Side-chain swaps in a minibinder against a DUF1540 protein

The target is a DUF1540 domain-containing protein from Bacillota.

Target sequence: MSKLTCHVTSCASNQNCCCCQPAIKVQGRGACRCSETECQSFHKKGTGEISNATQFSHPNPDCMIKCTAEHCVYNTQGSCTAEQVDISGYGAQERCETSCKSFRAR

Starting binder sequence: GSSKYDIFMAFAEKKMKKALKSGEKEDVIETIKQVLFAMAVFFDDDDIKIDEKKVDEFIKKLAKNNYSPEEMVKKLFEFLKEILNQ

Folding the sequences together gives this model.
């Protein structure tokens, strides 16, 4: 659906600025700016936690993006329609240190 | 506009069409797992409760049987219609 570039290299699913997850969730309910969004699918490297996401070890550049940021111009019924999405948060230790850089308020 | 179901099915169709071009059975199986994972993510907050046991049984059925790539994709879409109550 969207081509995803992810700069959050501290995420266990990150490989060469690509996400290995086939789908991600972006939280941004009520967001009016990109800093009020976050990647809910973020998982920190080295925690030892196992999730369904860890089964995917290869980059998925065409990712389904579920997003609650209803004020974003790219949001269509909770699905992202942007051709390219950039997730920022280099060195993030928690989800709240990530954000959708492609967010654009209506 | 398109329903949430239609949006997901379009995604699944695009993914499986791309996987079939490779012709490799292992690529098709991997892509099916990706589609089923995306289904769980995309419908997580909806009124539709996805039966995870049925998903596991479907994956085991594909692993147990010697389906062609095209047959596996046909089975996937039949399963998606059923589990999403369509």
């Amino acid at each position: 659906m969207s081509k995803l570039t992810c700069h959050v290299t501290s995420c266990a699913s990150n490989q060469n600025c690509c996400c290995c997850q086939p789908a991600i969730k972006v939280q941004g309910r009520g967001a009016c700016r990109c800093s009020e969004t976050e990647c809910q699918s973020f998982h920190k490297k080295g925690t030892g936690e196992i999730s369904n996401a860890t089964q995917f070890s290869h980059p998925n550049p065409d990712c389904m993006i579920k997003c609650t940021a209803e004020h974003c111009v790219y949001n269509t019924q909770g699905s992202c329609t942007a051709e390219q999405v950039d997730i920022s948060g280099y060195g993030a230790q928690e989800r709240c240190e990530t954000s959708c850089k492609s967010f654009r308020a209506r | 506009g398109s329903s949430k179901y239609d949006i997901f099915m379009a995604f699944a169709e695009k993914k499986m069409k791309k996987a079939l071009k490779s012709g490799e059975k292992e690529d098709v199986i991997e892509t099916i797992k990706q589609v089923l994972f995306a289904m769980a993510v995309f419908f997580d907050d909806d009124d539709i409760k996805i039966d995870e046991k049925k998903v596991d049984e479907f994956i085991k059925k594909l692993a147990k049987n010697n389906y062609s790539p095209e047959e596996m994709v046909k089975k996937l879409f039949e399963f998606l219609k059923e589990i999403l109550n369509q």

All structures here are modelled, and every verdict on binding is a prediction drawn from them, not a measurement.

The first mutant makes four swaps in the starting binder, which serves as the parent: I7V, K15E, F42Y and D44N. I7 grazes the target, while K15 hydrogen-bonds to its N60, F42 packs against its M64 and S79, and D44 forms a salt bridge with its K25. The set is predicted to impair binding severely. Y42 adds a hydrogen bond to the target's S79, but E15 makes no lasting contact and N44 loses the bridge. Removing favorable charges probably outweighs the gain.

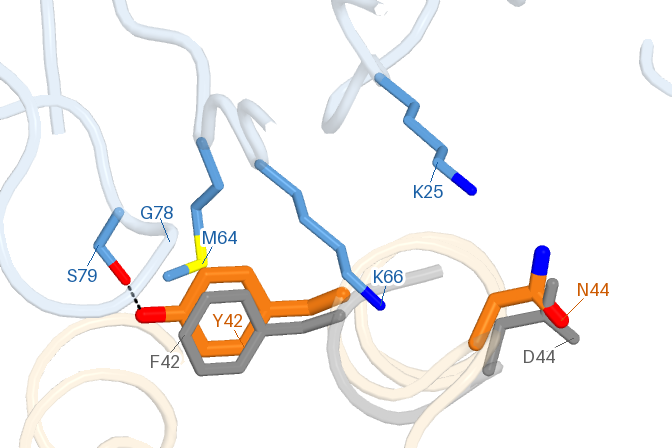
F42Y and D44N near the target's K25, M64, K66 and S79, with old side chains gray, new ones orange and target residues blue. Throughout, dashed lines are the polar contacts of just the one model drawn; the description keeps to bonds found in a majority of the models.

K15T and Q34M alter two residues that hydrogen-bond to the target's N60; Q34 also lies against its P22 and F56. Predicted binding is greatly impaired. M34 preserves the packing, but neither new residue bonds to N60, suggesting that this amide needs a polar partner.

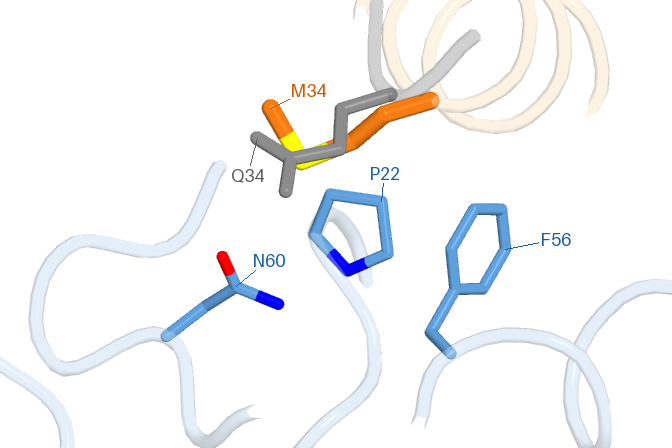
Q34M beside the target's P22, F56 and N60.

The next mutant combines F11W, F37I, V41M and F42M. On the target, F11 touches M1 and M64, F37 covers P22, N52, A53 and F56, V41 meets A23 and K25, and F42 rests on M64 and S79. The combination is predicted to impair binding. W11 and M41 gain hydrogen bonds to the target and M42 reaches its K66, but the smaller I37 leaves its N52 and A53, which may be the cost.

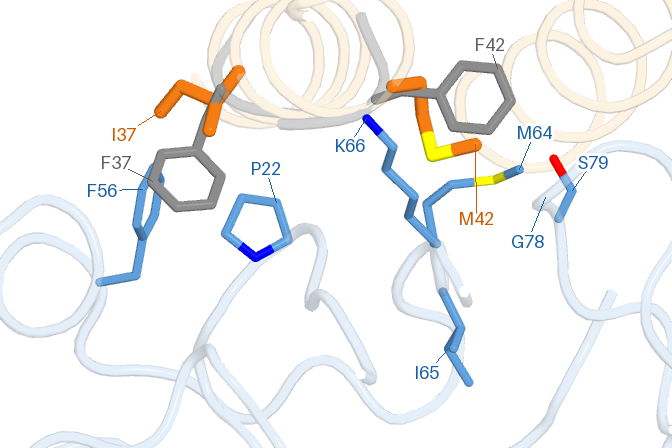
F37I and F42M with the target's P22, F56, M64, K66 and S79.

A10E changes a residue with no stable target contact, and accompanies F42M at the site over the target's M64 and S79. The pair is predicted to improve binding and becomes the parent. E10 still makes no contact, whereas M42 extends to the target's I65 and K66. A flexible, nonpolar chain plausibly follows this strand better than a rigid ring, though the two swaps are not tested apart.

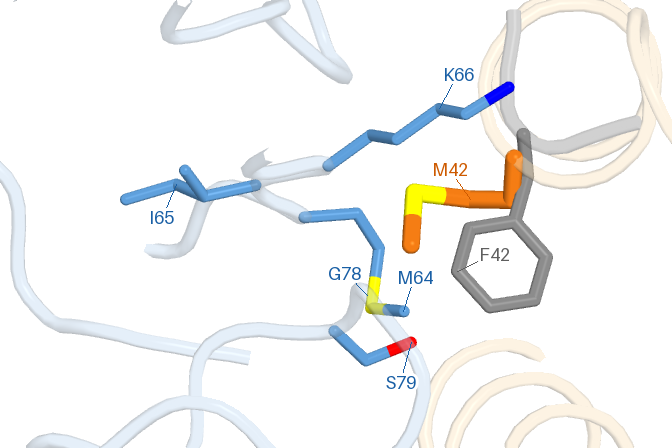
F42M against the target's M64, I65, K66 and S79.

K14R, M42I, D44K and D45S come together. K14 touches the target's M1, M42 lies along its strand, and D44 and D45 pair with its K25 and K66, respectively. The models predict a large impairment of binding. R14 keeps its contact, but I42 covers less of the target and both salt bridges vanish. Placing a lysine near the target's lysines probably adds repulsion.

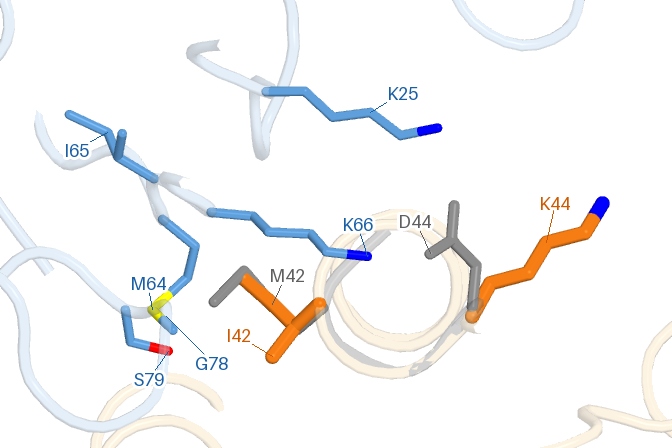
M42I and D44K near the target's K25, M64, I65 and K66.

Another mutant carries S3V, F11W, E30Y and I32V. S3 only brushes the target's Q77 and E30 its F56, F11 sits on its M1 and M64, and I32 has no lasting contact. These swaps are predicted to improve binding, and all four pass into the new parent. V3 packs on the target's T76 and Q77, with a backbone hydrogen bond to the latter. W11 reaches the target's P22 and bonds to its D62 backbone, while Y30 packs on its F56 and H58 and bonds to the backbone of S57 and H58. Both rings combine a broad face with a hydrogen-bond donor, a likely advantage, although no swap can be credited alone.

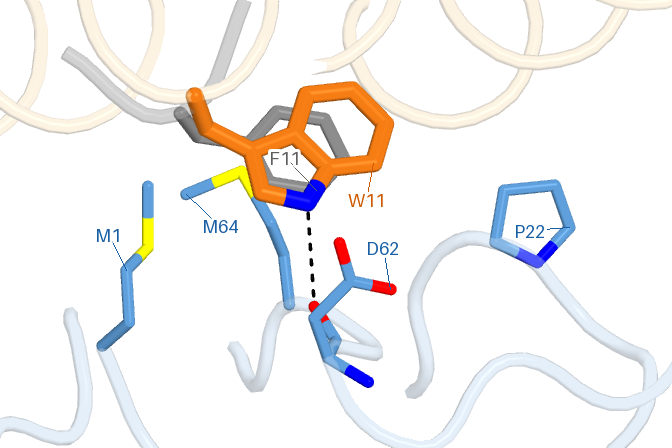
F11W among the target's M1, P22, D62 and M64.

F8H and Y30F change the ring on the target's M64 and the tyrosine bonded to its S57 and H58. Binding is predicted to be sharply impaired. H8 keeps its packing and bonds to the target's S79, but F30 retains only F56, and the binder's V3 loses its hold. The missing hydroxyl is a likely contributor.

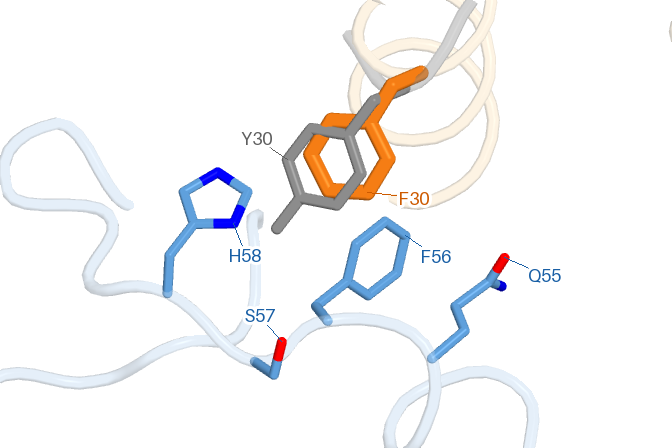
Y30F beside the target's F56, S57 and H58.

F8Y, K15N, K33H and A38W replace residues that meet, in order, the target's M64, its N60 and D62, its F56, and its P22. The mutant is predicted to impair binding heavily. No reliable pose emerges, so its contacts are unknown. Tryptophan may simply be too large for the space alanine fills.

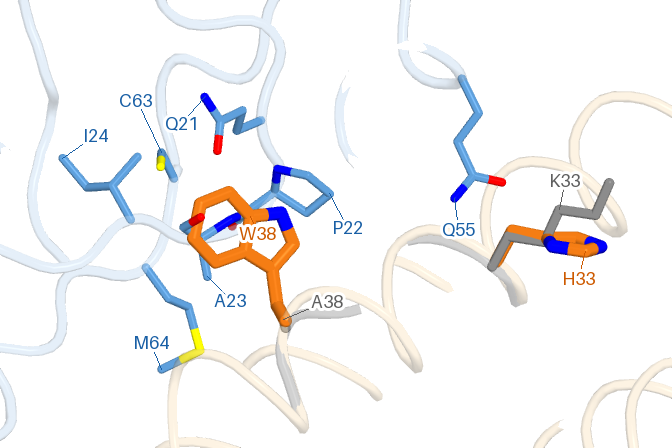
A38W and K33H laid onto the parent's pose, near the target's P22, A23, Q55 and M64.

M42D and D44Y replace the methionine on the target's strand and an aspartate that now bridges both its K25 and K66. Together they are predicted to impair binding. D42 scarcely reaches the strand and Y44 finds no stable partner. The binder's D45 picks up the target's K25, apparently without making up for the lost packing and charge.

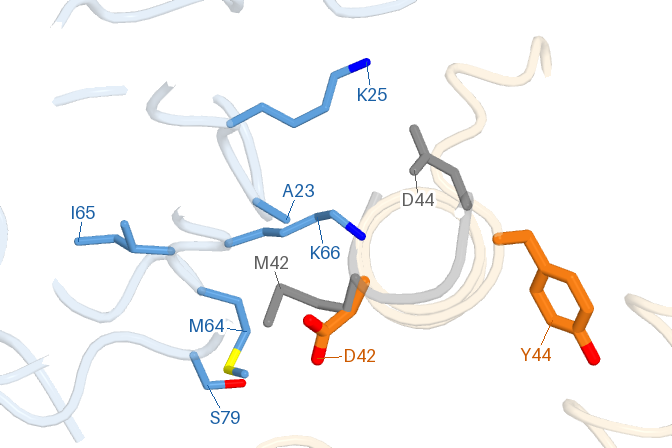
M42D and D44Y with the target's K25, M64, K66 and S79.

V3I and D44E lengthen the residue on the target's T76 and Q77 and the acid between its lysines. Predicted binding is essentially unchanged, and the parent stays. I3 keeps the backbone bond to the target's Q77 and E44 keeps both bridges, which probably explains the tolerance.

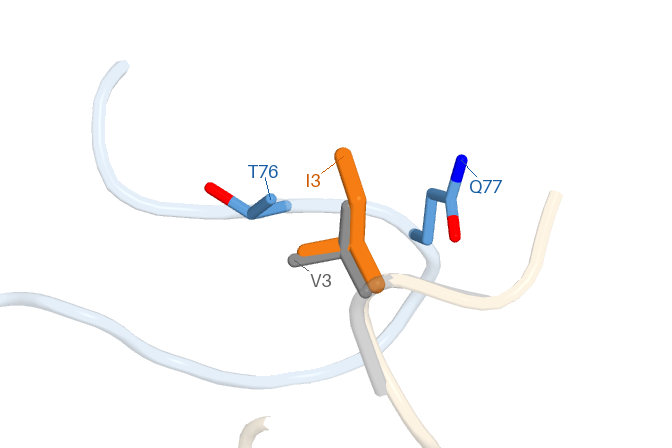
V3I beside the target's T76 and Q77.

V3R revisits that position along with V41I, where valine rests on the target's A23, I24 and K25. The prediction again shows little change in binding, and neither swap is kept. I41 covers the same residues, and R3 preserves the bond to the target's Q77. A bond made through the backbone can plausibly survive quite different side chains.

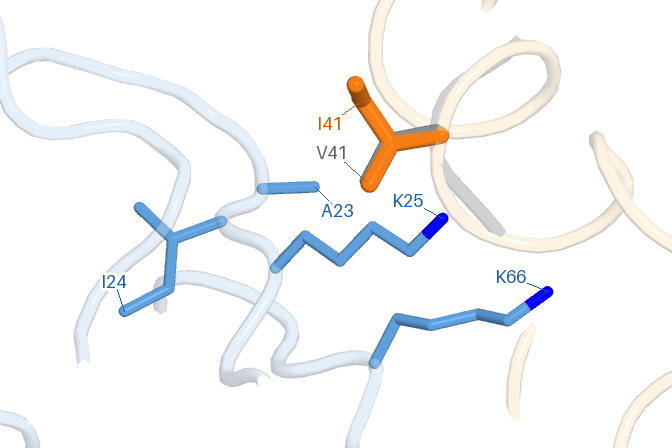
V41I against the target's A23, I24 and K25.

S2T, K4W, F37I and D44E form the next mutant. S2 grazes the target's Q77, K4 sits near the like charge of its K66, F37 covers the patch around its P22, and D44 bridges its lysines. The result is a large predicted impairment of binding. W4 packs broadly, including on the target's M64 and K66, but the binder's V3 loses its contacts, E44 its bridges and I37 the target's A53. The new ring may disturb its neighbors.

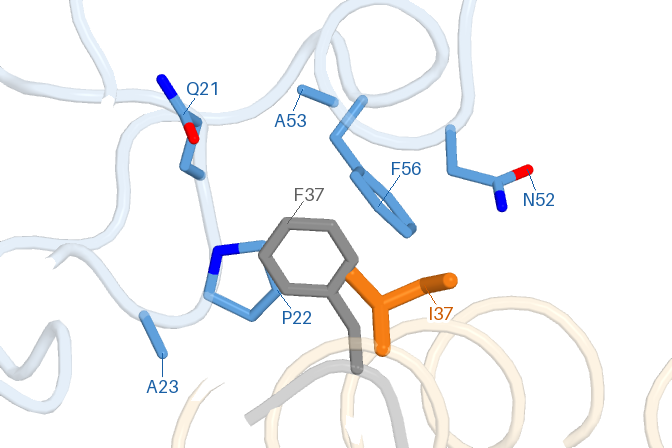
F37I near the target's P22, N52, A53 and F56.

F37Y and A38E alter two adjacent residues that both lie on the target's P22. They are predicted to impair binding drastically. The mutant has no dependable pose to explain this, though burying a hydroxyl and a charge against proline could be costly.

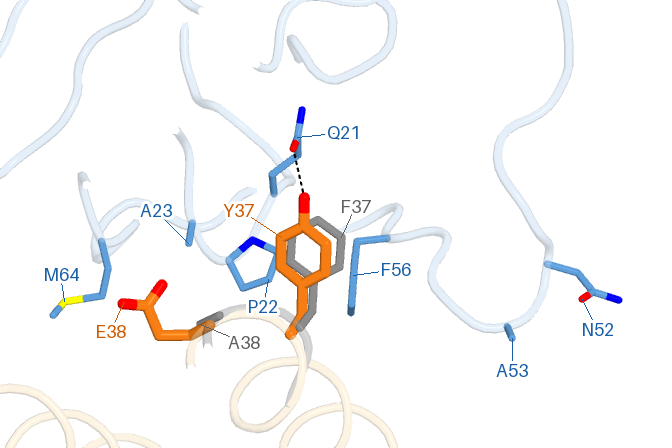
F37Y and A38E around the target's P22, A23, A53 and F56.

M42E and D44E change the strand-packing methionine and the bridging aspartate. Binding is predicted to be impaired. E42 bonds to the target's S79 but packs only on its M64, and E44 bridges only its K25. As with D42, an acid seems a poor substitute for nonpolar surface, even near a lysine.

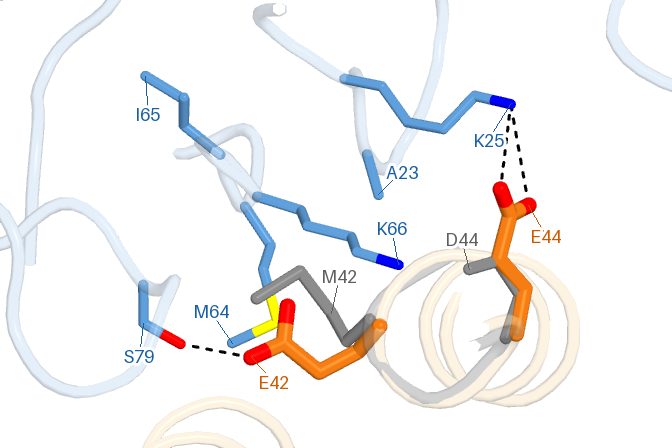
M42E and D44E with the target's K25, M64, K66 and S79.

F37G removes the ring from the target's P22, N52, A53 and F56, while K49P, K54E and E82G change residues with no lasting target contact. The set is predicted to impair binding. G37 only grazes the target's P22, and the binder's Q34 loses its bond to N60. Lost packing is the likely cause, though glycine may also loosen the helices.

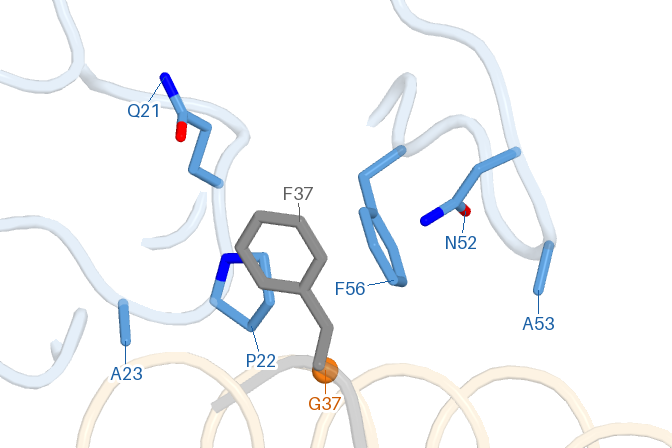
F37G near the target's P22, N52, A53 and F56.

K15L and Q34E replace two partners of the target's N60; in this parent, K15 also bridges its D62. Predicted binding stays about level, and the parent is retained. L15 makes no stable contact, but E34 keeps both the packing and the hydrogen bond. K15 therefore seems dispensable here, perhaps because N60 still has a partner.

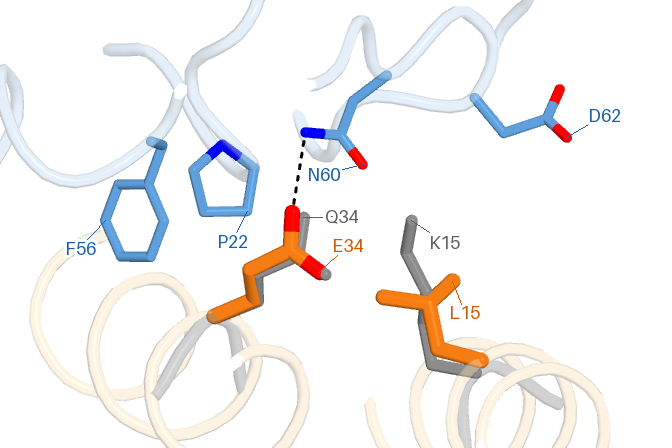
Q34E and K15L beside the target's P22, F56, N60 and D62.

The best design overall carries S3V, A10E, F11W, E30Y, I32V and F42M. It has a confidently modelled interface and is predicted to improve binding greatly over the start.

Final binder sequence: GSVKYDIFMEWAEKKMKKALKSGEKEDVIYTVKQVLFAMAVMFDDDDIKIDEKKVDEFIKKLAKNNYSPEEMVKKLFEFLKEILNQ

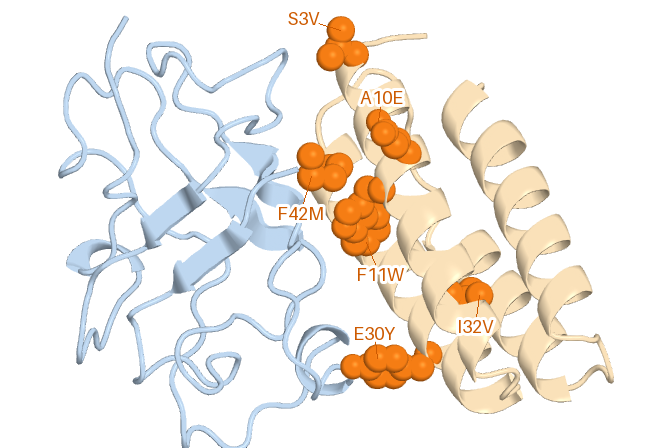
The whole final complex, with the target pale blue, the binder pale orange and side chains that differ from the start as orange spheres.

The predictions favor broad nonpolar packing with well-placed polar groups. At binder positions 11 and 30, they favor tryptophan and tyrosine, which pack near the target's M64 and F56 while bonding to its backbone. They favor phenylalanine at 37 and a small residue at 38 over the target's P22, valine or isoleucine at 41, and methionine at 42 along its M64 to K66. Position 34 appears to need a hydrogen-bond partner for the target's N60, and 44 and 45 suit acids facing its K25 and K66. Position 3 tolerates varied side chains when its backbone bond holds.

Changes to avoid, with the caution that each came alongside others, are shrinking F37, adding bulk or charge at 38, placing an acid at 42, removing the hydroxyl at 30 and giving up the negative charge at 44.